# Fitting a nanobody to a Fis family regulator

The surface this nanobody covers is mostly helical, with a few loop residues alongside. It belongs to a Fis family transcriptional regulator from an unclassified Caballeronia.

Target sequence: MPAMSRHLKALFLPMDQSSVNQISLQFRLALETIRHGAGNRASAHCLAQVTLLTGFLTQAGHGLLETKFLDSVERQVSDLLDHGRDSGEWLFPQPLVEALTVIVNEHDRQLRETRLQAIVEASRRLDKLIRSSPAKQRLAGFDS

Starting nanobody: EVQLVESGGGLVQAGGSLRLSCVASGITVEDVDLAWYRQPPGNERDWVATILLISKFYADSVKGRFTVSRDNAKNTLYLQMNSLEPEDTATYYCWDEDNEIWGQGTLVTVSS

Backbone model:
């Protein structure tokens, strides 16, 4: 895209601390909700989103976590979303809570250290996934 | 054919507010990734804000003062600009990231 080379100075820097704090707070509140046994559809979907975003940024070269670890958490959260939709139960096993804590901490680091353009691209990738697949929509929290 | 038409620009005193509109045709604004850019006189076009399905992103220089939003019923993208400063003087453009289409722009002049 020829025009892109000339107009993206702000996109080449990480986002400001206040913005990172706001975004991370949403994920940390969802994490605290499940940690206290008060999990619900909204908190589960929020944690699915951070898991996917962390994975997309890691695939783009901006991550410290092993791909196998991320894939495992993604699968477990997907299974939990299916169970919650079918049964109304949104309980997270303690090992999964610990794994999601690791992911939320990593995503906070990604937000602070990664150029904004990469964050926007990961978010675009999540949007396209949500629009294109019912199974991925369930993982990302958009379903009927 | 995709078209984006900006409006709402004008002359405003520092500290004032304006709302810019970008009316789209040939696309549905909720289905595409949209952004606002601005070009100060004699300078390069700079990114201002991006609105995605579930996320919004802002340049540091406008954070807390500008808000991007959609009105799906009117097929329109908005930029609400508050606490305007002379440095916000620019031609503002709507950008469709998916189709790579620019609008024609609307001029905002902020006087001190």

Every structure and effect on binding described here is computed rather than measured. Each variant is compared with the reference, meaning the best design so far. Residues are numbered sequentially along each chain, not by an antibody scheme.

## The CDR2 flank

Q: True or false: the Y58F variant is predicted to bind the target less tightly than the starting design does.

A: False; it is predicted to bind more tightly, and it becomes the reference. The starting design has no dependable placement on the target, whereas this variant does, with F58 in CDR2 just grazing target L116. The substitution removes only a hydroxyl, and so faint a contact does not explain the gain.

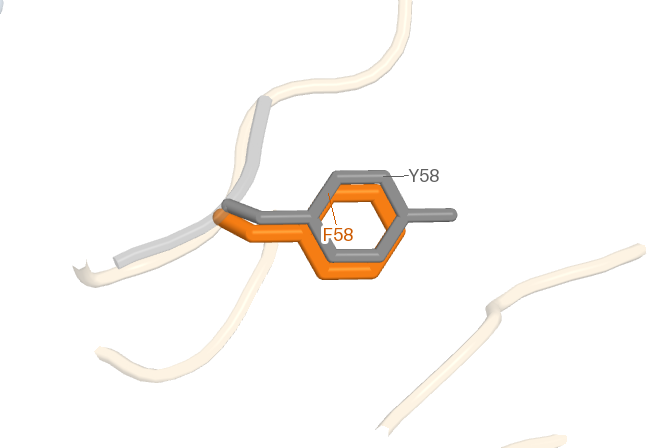
Y58F is shown with the old side chain gray and the new one orange; target residues, blue in close-ups, are too distant to be drawn here. These views use one predicted model apiece and draw its polar contacts as dashes; some don't hold up in repeat predictions, and the text doesn't count them.

## CDR3 and the basic patch

Q: True or false: the E97Q variant would outperform the reference in predicted binding.

A: False; the two are expected to roughly tie, so E97 stays. Glutamate and glutamine both rest against target R124. They have similar shapes but only glutamate is charged, suggesting that charge contributes little at this CDR3 position.

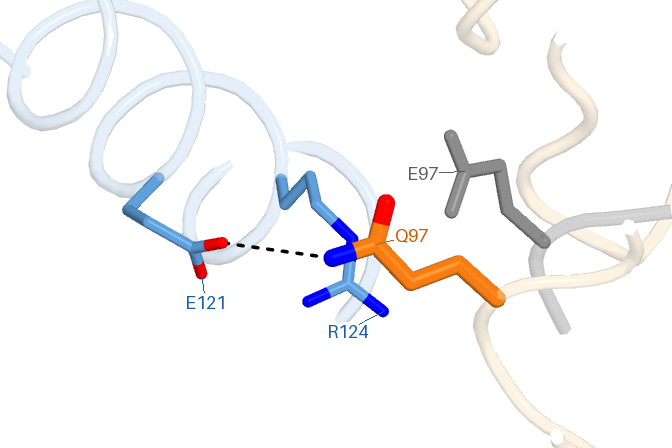
E97Q is shown with target E121 and R124.

Q: How does predicted binding shift, if at all, with D98N?

A: It shifts downward in the model, and D98 stays. This CDR3 aspartate forms a salt bridge with target R124, while the asparagine variant cannot be placed reliably. With size nearly unchanged, the lost negative charge is the likely cause.

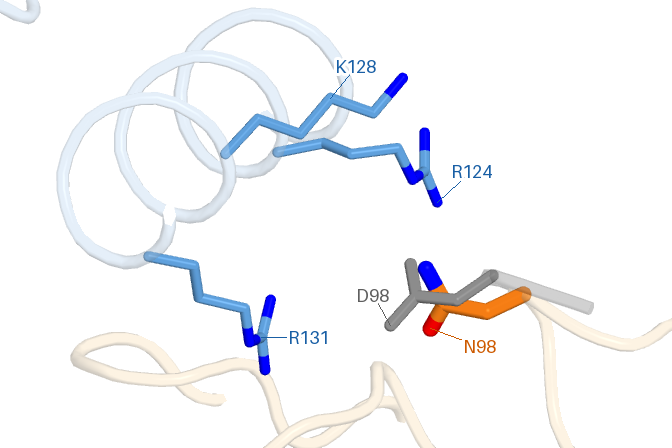
D98N is shown with target R124, K128 and R131.

## CDR2 and the nonpolar surface

Q: Does F57I make the modelled binder stickier to the target?

A: No, it is predicted to be far less sticky, and F57 is kept. The phenylalanine ring lies across target L116, I119, V120 and S123, a largely nonpolar helix face. With isoleucine, no clear binding arrangement emerges. A smaller, branched side chain probably cannot cover that face as a flat ring does.

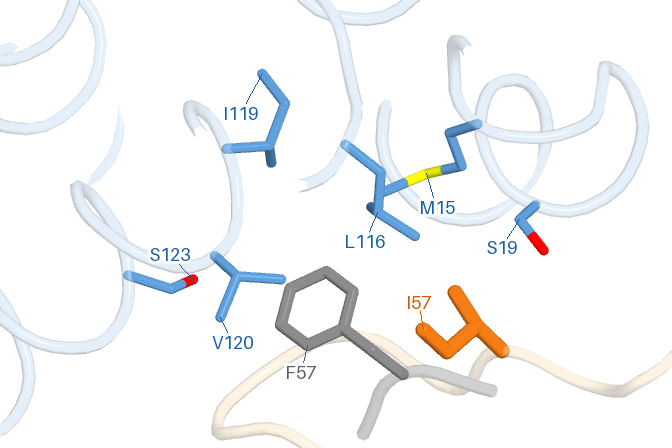
F57I is shown with target M15, S19, L116, I119, V120 and S123.

Q: If I54R goes into the binder, is the complex expected to be more or less stable?

A: Far less stable, by prediction, so the reference stands. I54 sits against target Q49 and F142, and the arginine variant has no trustworthy placement. A long, charged side chain probably suits this partly nonpolar site poorly.

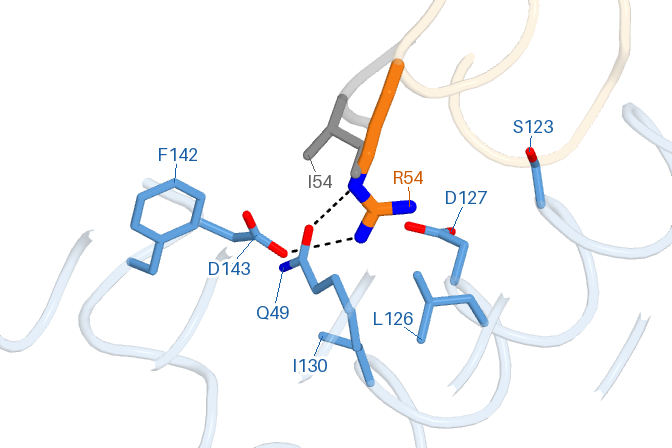
I54R is shown with target residues including Q49, L126, I130 and F142.

Q: True or false: the I54L variant is predicted to bind less tightly than the reference does.

A: False; its computed binding is tighter, and I54L joins Y58F in the reference. Leucine keeps the contact with target F142 and trades polar Q49 for nonpolar I130. It is the same size as isoleucine but branches farther from the backbone, which may fit these hydrophobic neighbours better.

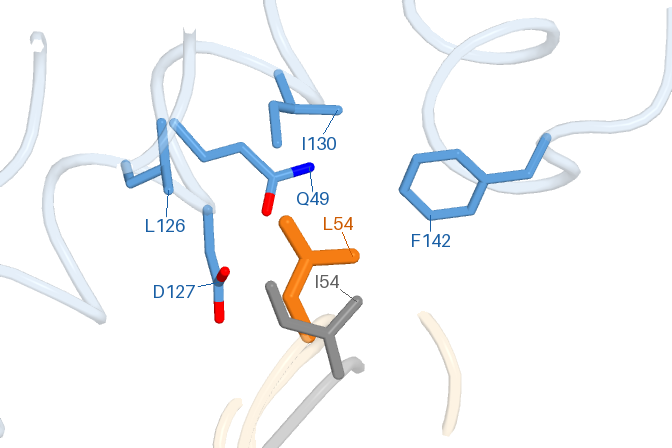
I54L is shown with target Q49, L126, D127, I130 and F142.

Q: True or false: the L54N variant would outperform the reference in modelled binding.

A: False; it is predicted to underperform by a wide margin, and L54 stays. Leucine nestles against target I130 and F142, while asparagine leaves the binder's position uncertain. Asparagine resembles leucine in outline but is polar, so this result, like the arginine one, points to a need for hydrophobic contact.

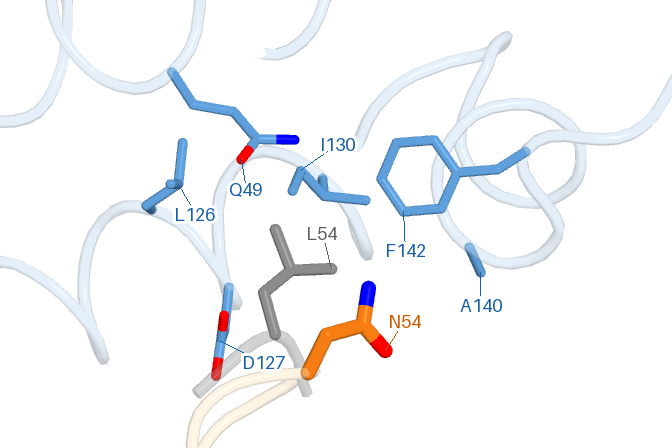
L54N, laid onto the reference's pose, is shown with target residues including L126, I130 and F142.

## CDR1 among charged neighbours

Q: Which way, if any, does predicted binding move with D33E?

A: Computed binding falls sharply, and D33 is retained. This CDR1 aspartate forms salt bridges with target R124 and R131 while lying near the like-charged target D127. The glutamate variant yields no convincing complex. Its charge is the same, so the extra methylene may misalign the carboxylate with the arginines or push it toward D127.

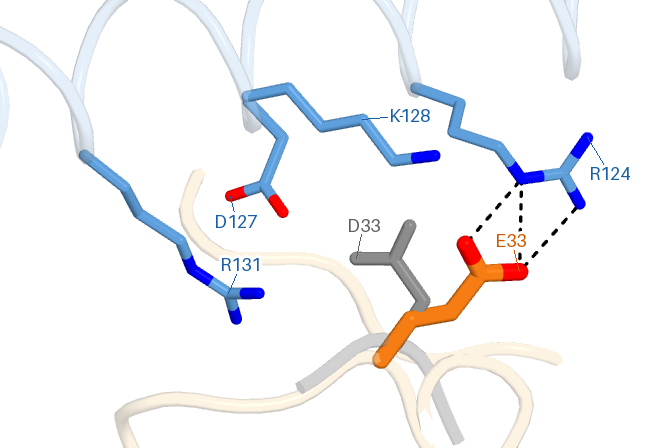
D33E is shown with target R124, D127, K128 and R131.

## CDR2 and CDR3 along the helix

Q: Does F57L make the binder stickier in the model?

A: No, it is predicted to be much less sticky, so F57 remains. The ring's packing against target L116, I119, V120 and S123 gives way to an uncertain placement. Leucine and isoleucine fare alike here, suggesting that hydrophobicity is not enough without the ring's breadth.

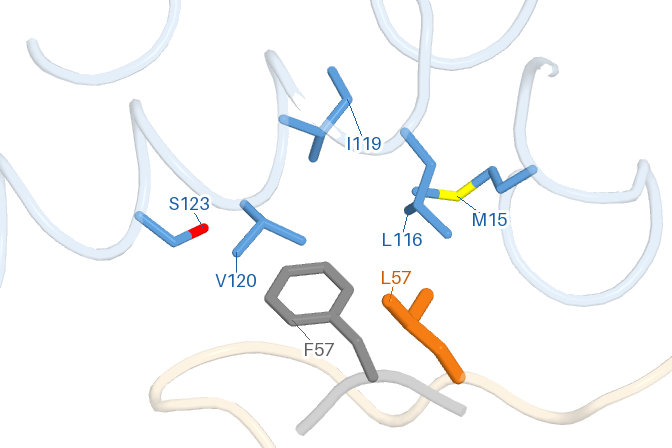
F57L is shown with target M15, L116, I119, V120 and S123.

Q: With D98R in the binder, would the modelled complex be more or less stable?

A: It is predicted to be far less stable, and D98 is kept. In the current reference, the aspartate pairs with both target R124 and K128; the arginine variant cannot be positioned with confidence. Reversing the charge probably turns attraction into repulsion, consistent with a larger penalty than neutral asparagine brings.

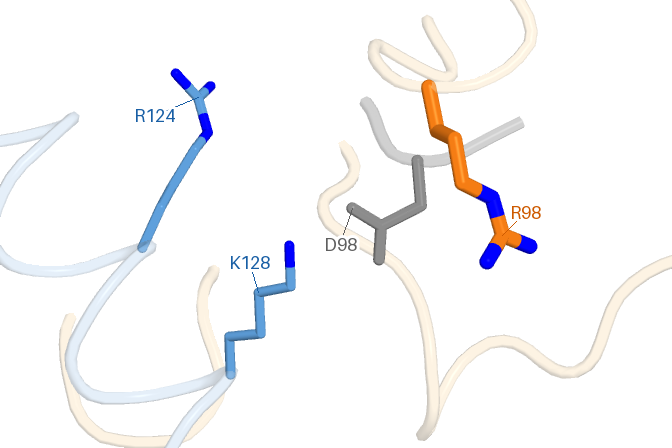
D98R is shown with target R124 and K128.

Q: True or false: the F57W variant is expected to bind less tightly than the reference does.

A: True; predicted binding weakens, and F57 stays. Tryptophan still lies against target L116, I119 and V120, and it gains M15 and I23 while losing S123. An aromatic ring seems to preserve the binding arrangement where the aliphatic side chains do not, but the bulkier indole may sit less snugly.

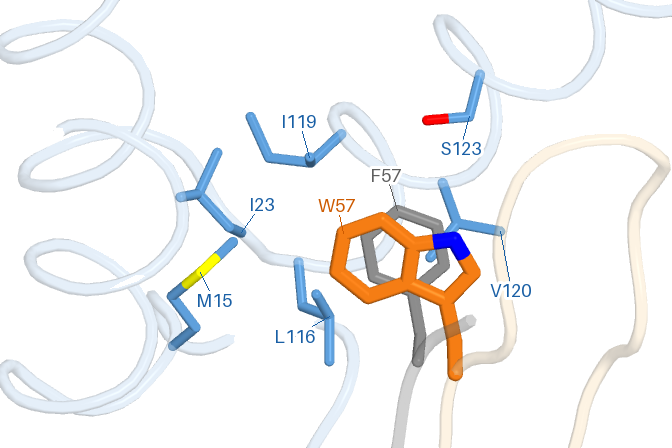
F57W is shown with target M15, I23, L116, I119, V120 and S123.

Q: True or false: the S55Y variant would beat the reference in predicted binding.

A: False; it is expected to fall far short, so S55 remains. This small CDR2 residue only brushes target S123, yet with tyrosine the binder has no well-defined placement. The light contact does not explain the loss, though there may be no room for a large ring.

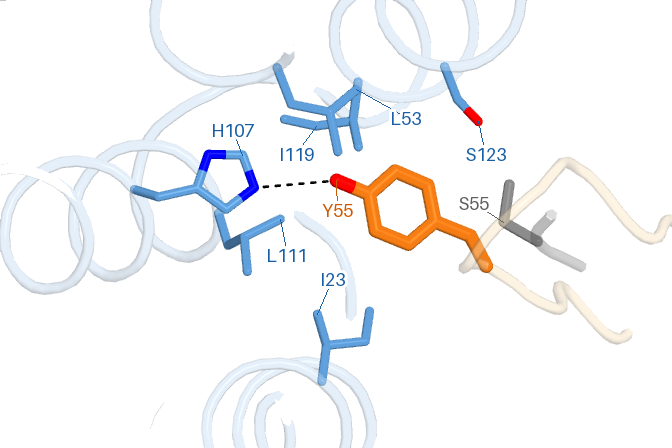
S55Y is shown with target residues including I23, H107, L111, I119 and S123.

Q: Can you tell me how predicted binding shifts, if at all, with E97Y?

A: It shifts strongly upward in the model, and E97Y is carried forward with Y58F and I54L. At this stage E97 only skims target R124, whereas tyrosine packs against it. Aromatic rings can interact favorably with arginine's flat, charged end, which may explain why tyrosine helps where glutamine does not. The gain comes even though binder D98 loses its salt bridge to target K128.

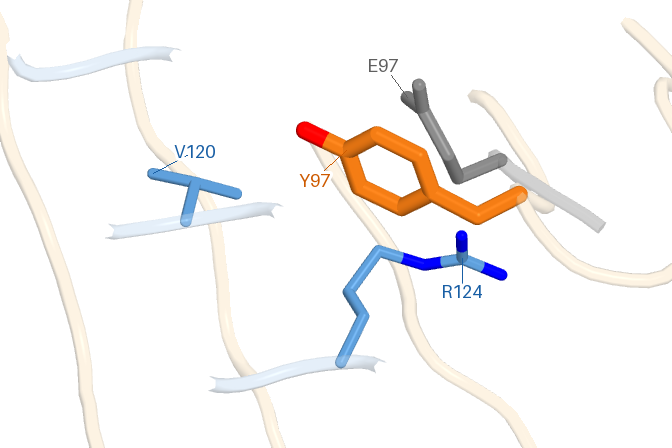
E97Y is shown with target V120 and R124.

## The rim of the interface

Q: Is A59L expected to make the binder stickier?

A: Yes, it is predicted to be stickier, and A59L enters the reference. Alanine at this CDR2 position lightly touches target H7, while leucine makes similarly faint contact with target A10. Extra nonpolar surface may help, but these contacts leave the reason open.

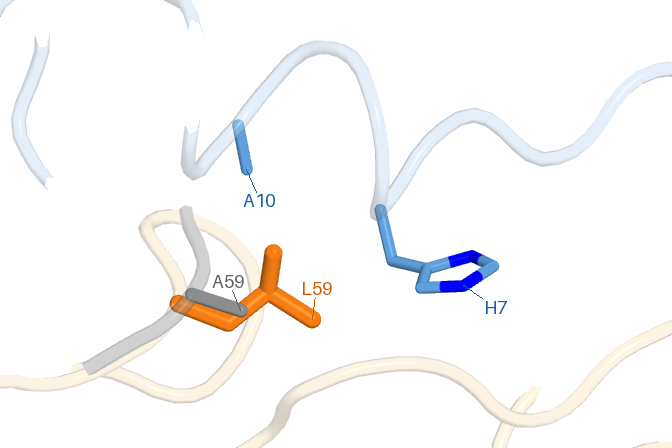
A59L is shown with target H7 and A10.

Q: If E30D goes into the binder, is the computed complex more or less stable?

A: About equally stable, by prediction, so E30 stays. With either residue, this CDR1 position makes a backbone hydrogen bond to target R131, an interaction that probably depends little on side-chain length.

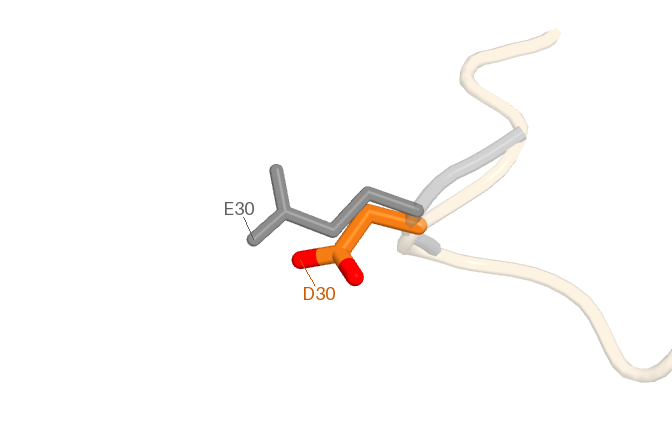
E30D is shown with no target residue close enough to be drawn.

## The whole interface

The best design carries I54L, Y58F, A59L and E97Y. It is predicted to bind far better than the start, and its interface is modelled with confidence.

Final nanobody: EVQLVESGGGLVQAGGSLRLSCVASGITVEDVDLAWYRQPPGNERDWVATILLLSKFFLDSVKGRFTVSRDNAKNTLYLQMNSLEPEDTATYYCWDYDNEIWGQGTLVTVSS

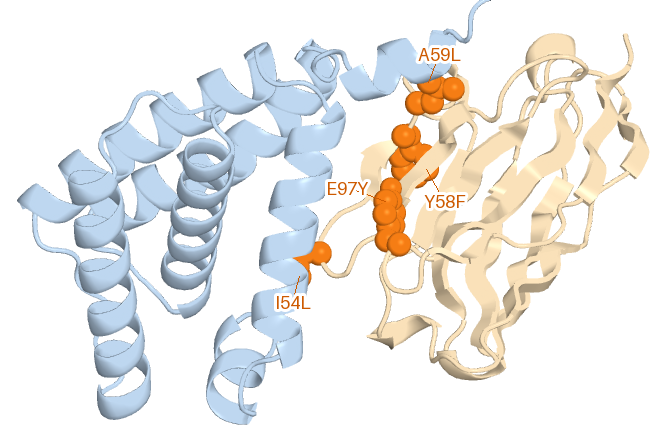
The whole final complex is shown with the target pale blue, the binder pale orange and the side chains that differ from the start as orange spheres.

On the target's nonpolar surface, the predictions favor closely fitted hydrophobic side chains: phenylalanine at binder position 57, against target M15, L116, I119 and V120, and leucine at 54, against target L126, I130 and F142. Binder F58 and L59 are also favored, for less clear reasons. Binder W47, L52 and L53 add packing, and binder K63 pairs with target D16, though no variant tests these.

At the basic patch, the predictions favor aspartates at binder positions 33 and 98, which between them pair with target R124 and R131, and tyrosine at 97 against R124. Binder position 30 accepts either acidic residue. The changes to avoid in the binder are a longer acid at 33, a neutral amide or positive charge at 98, polar or charged residues at 54, a bulky ring at 55, and aliphatic or oversized side chains at 57.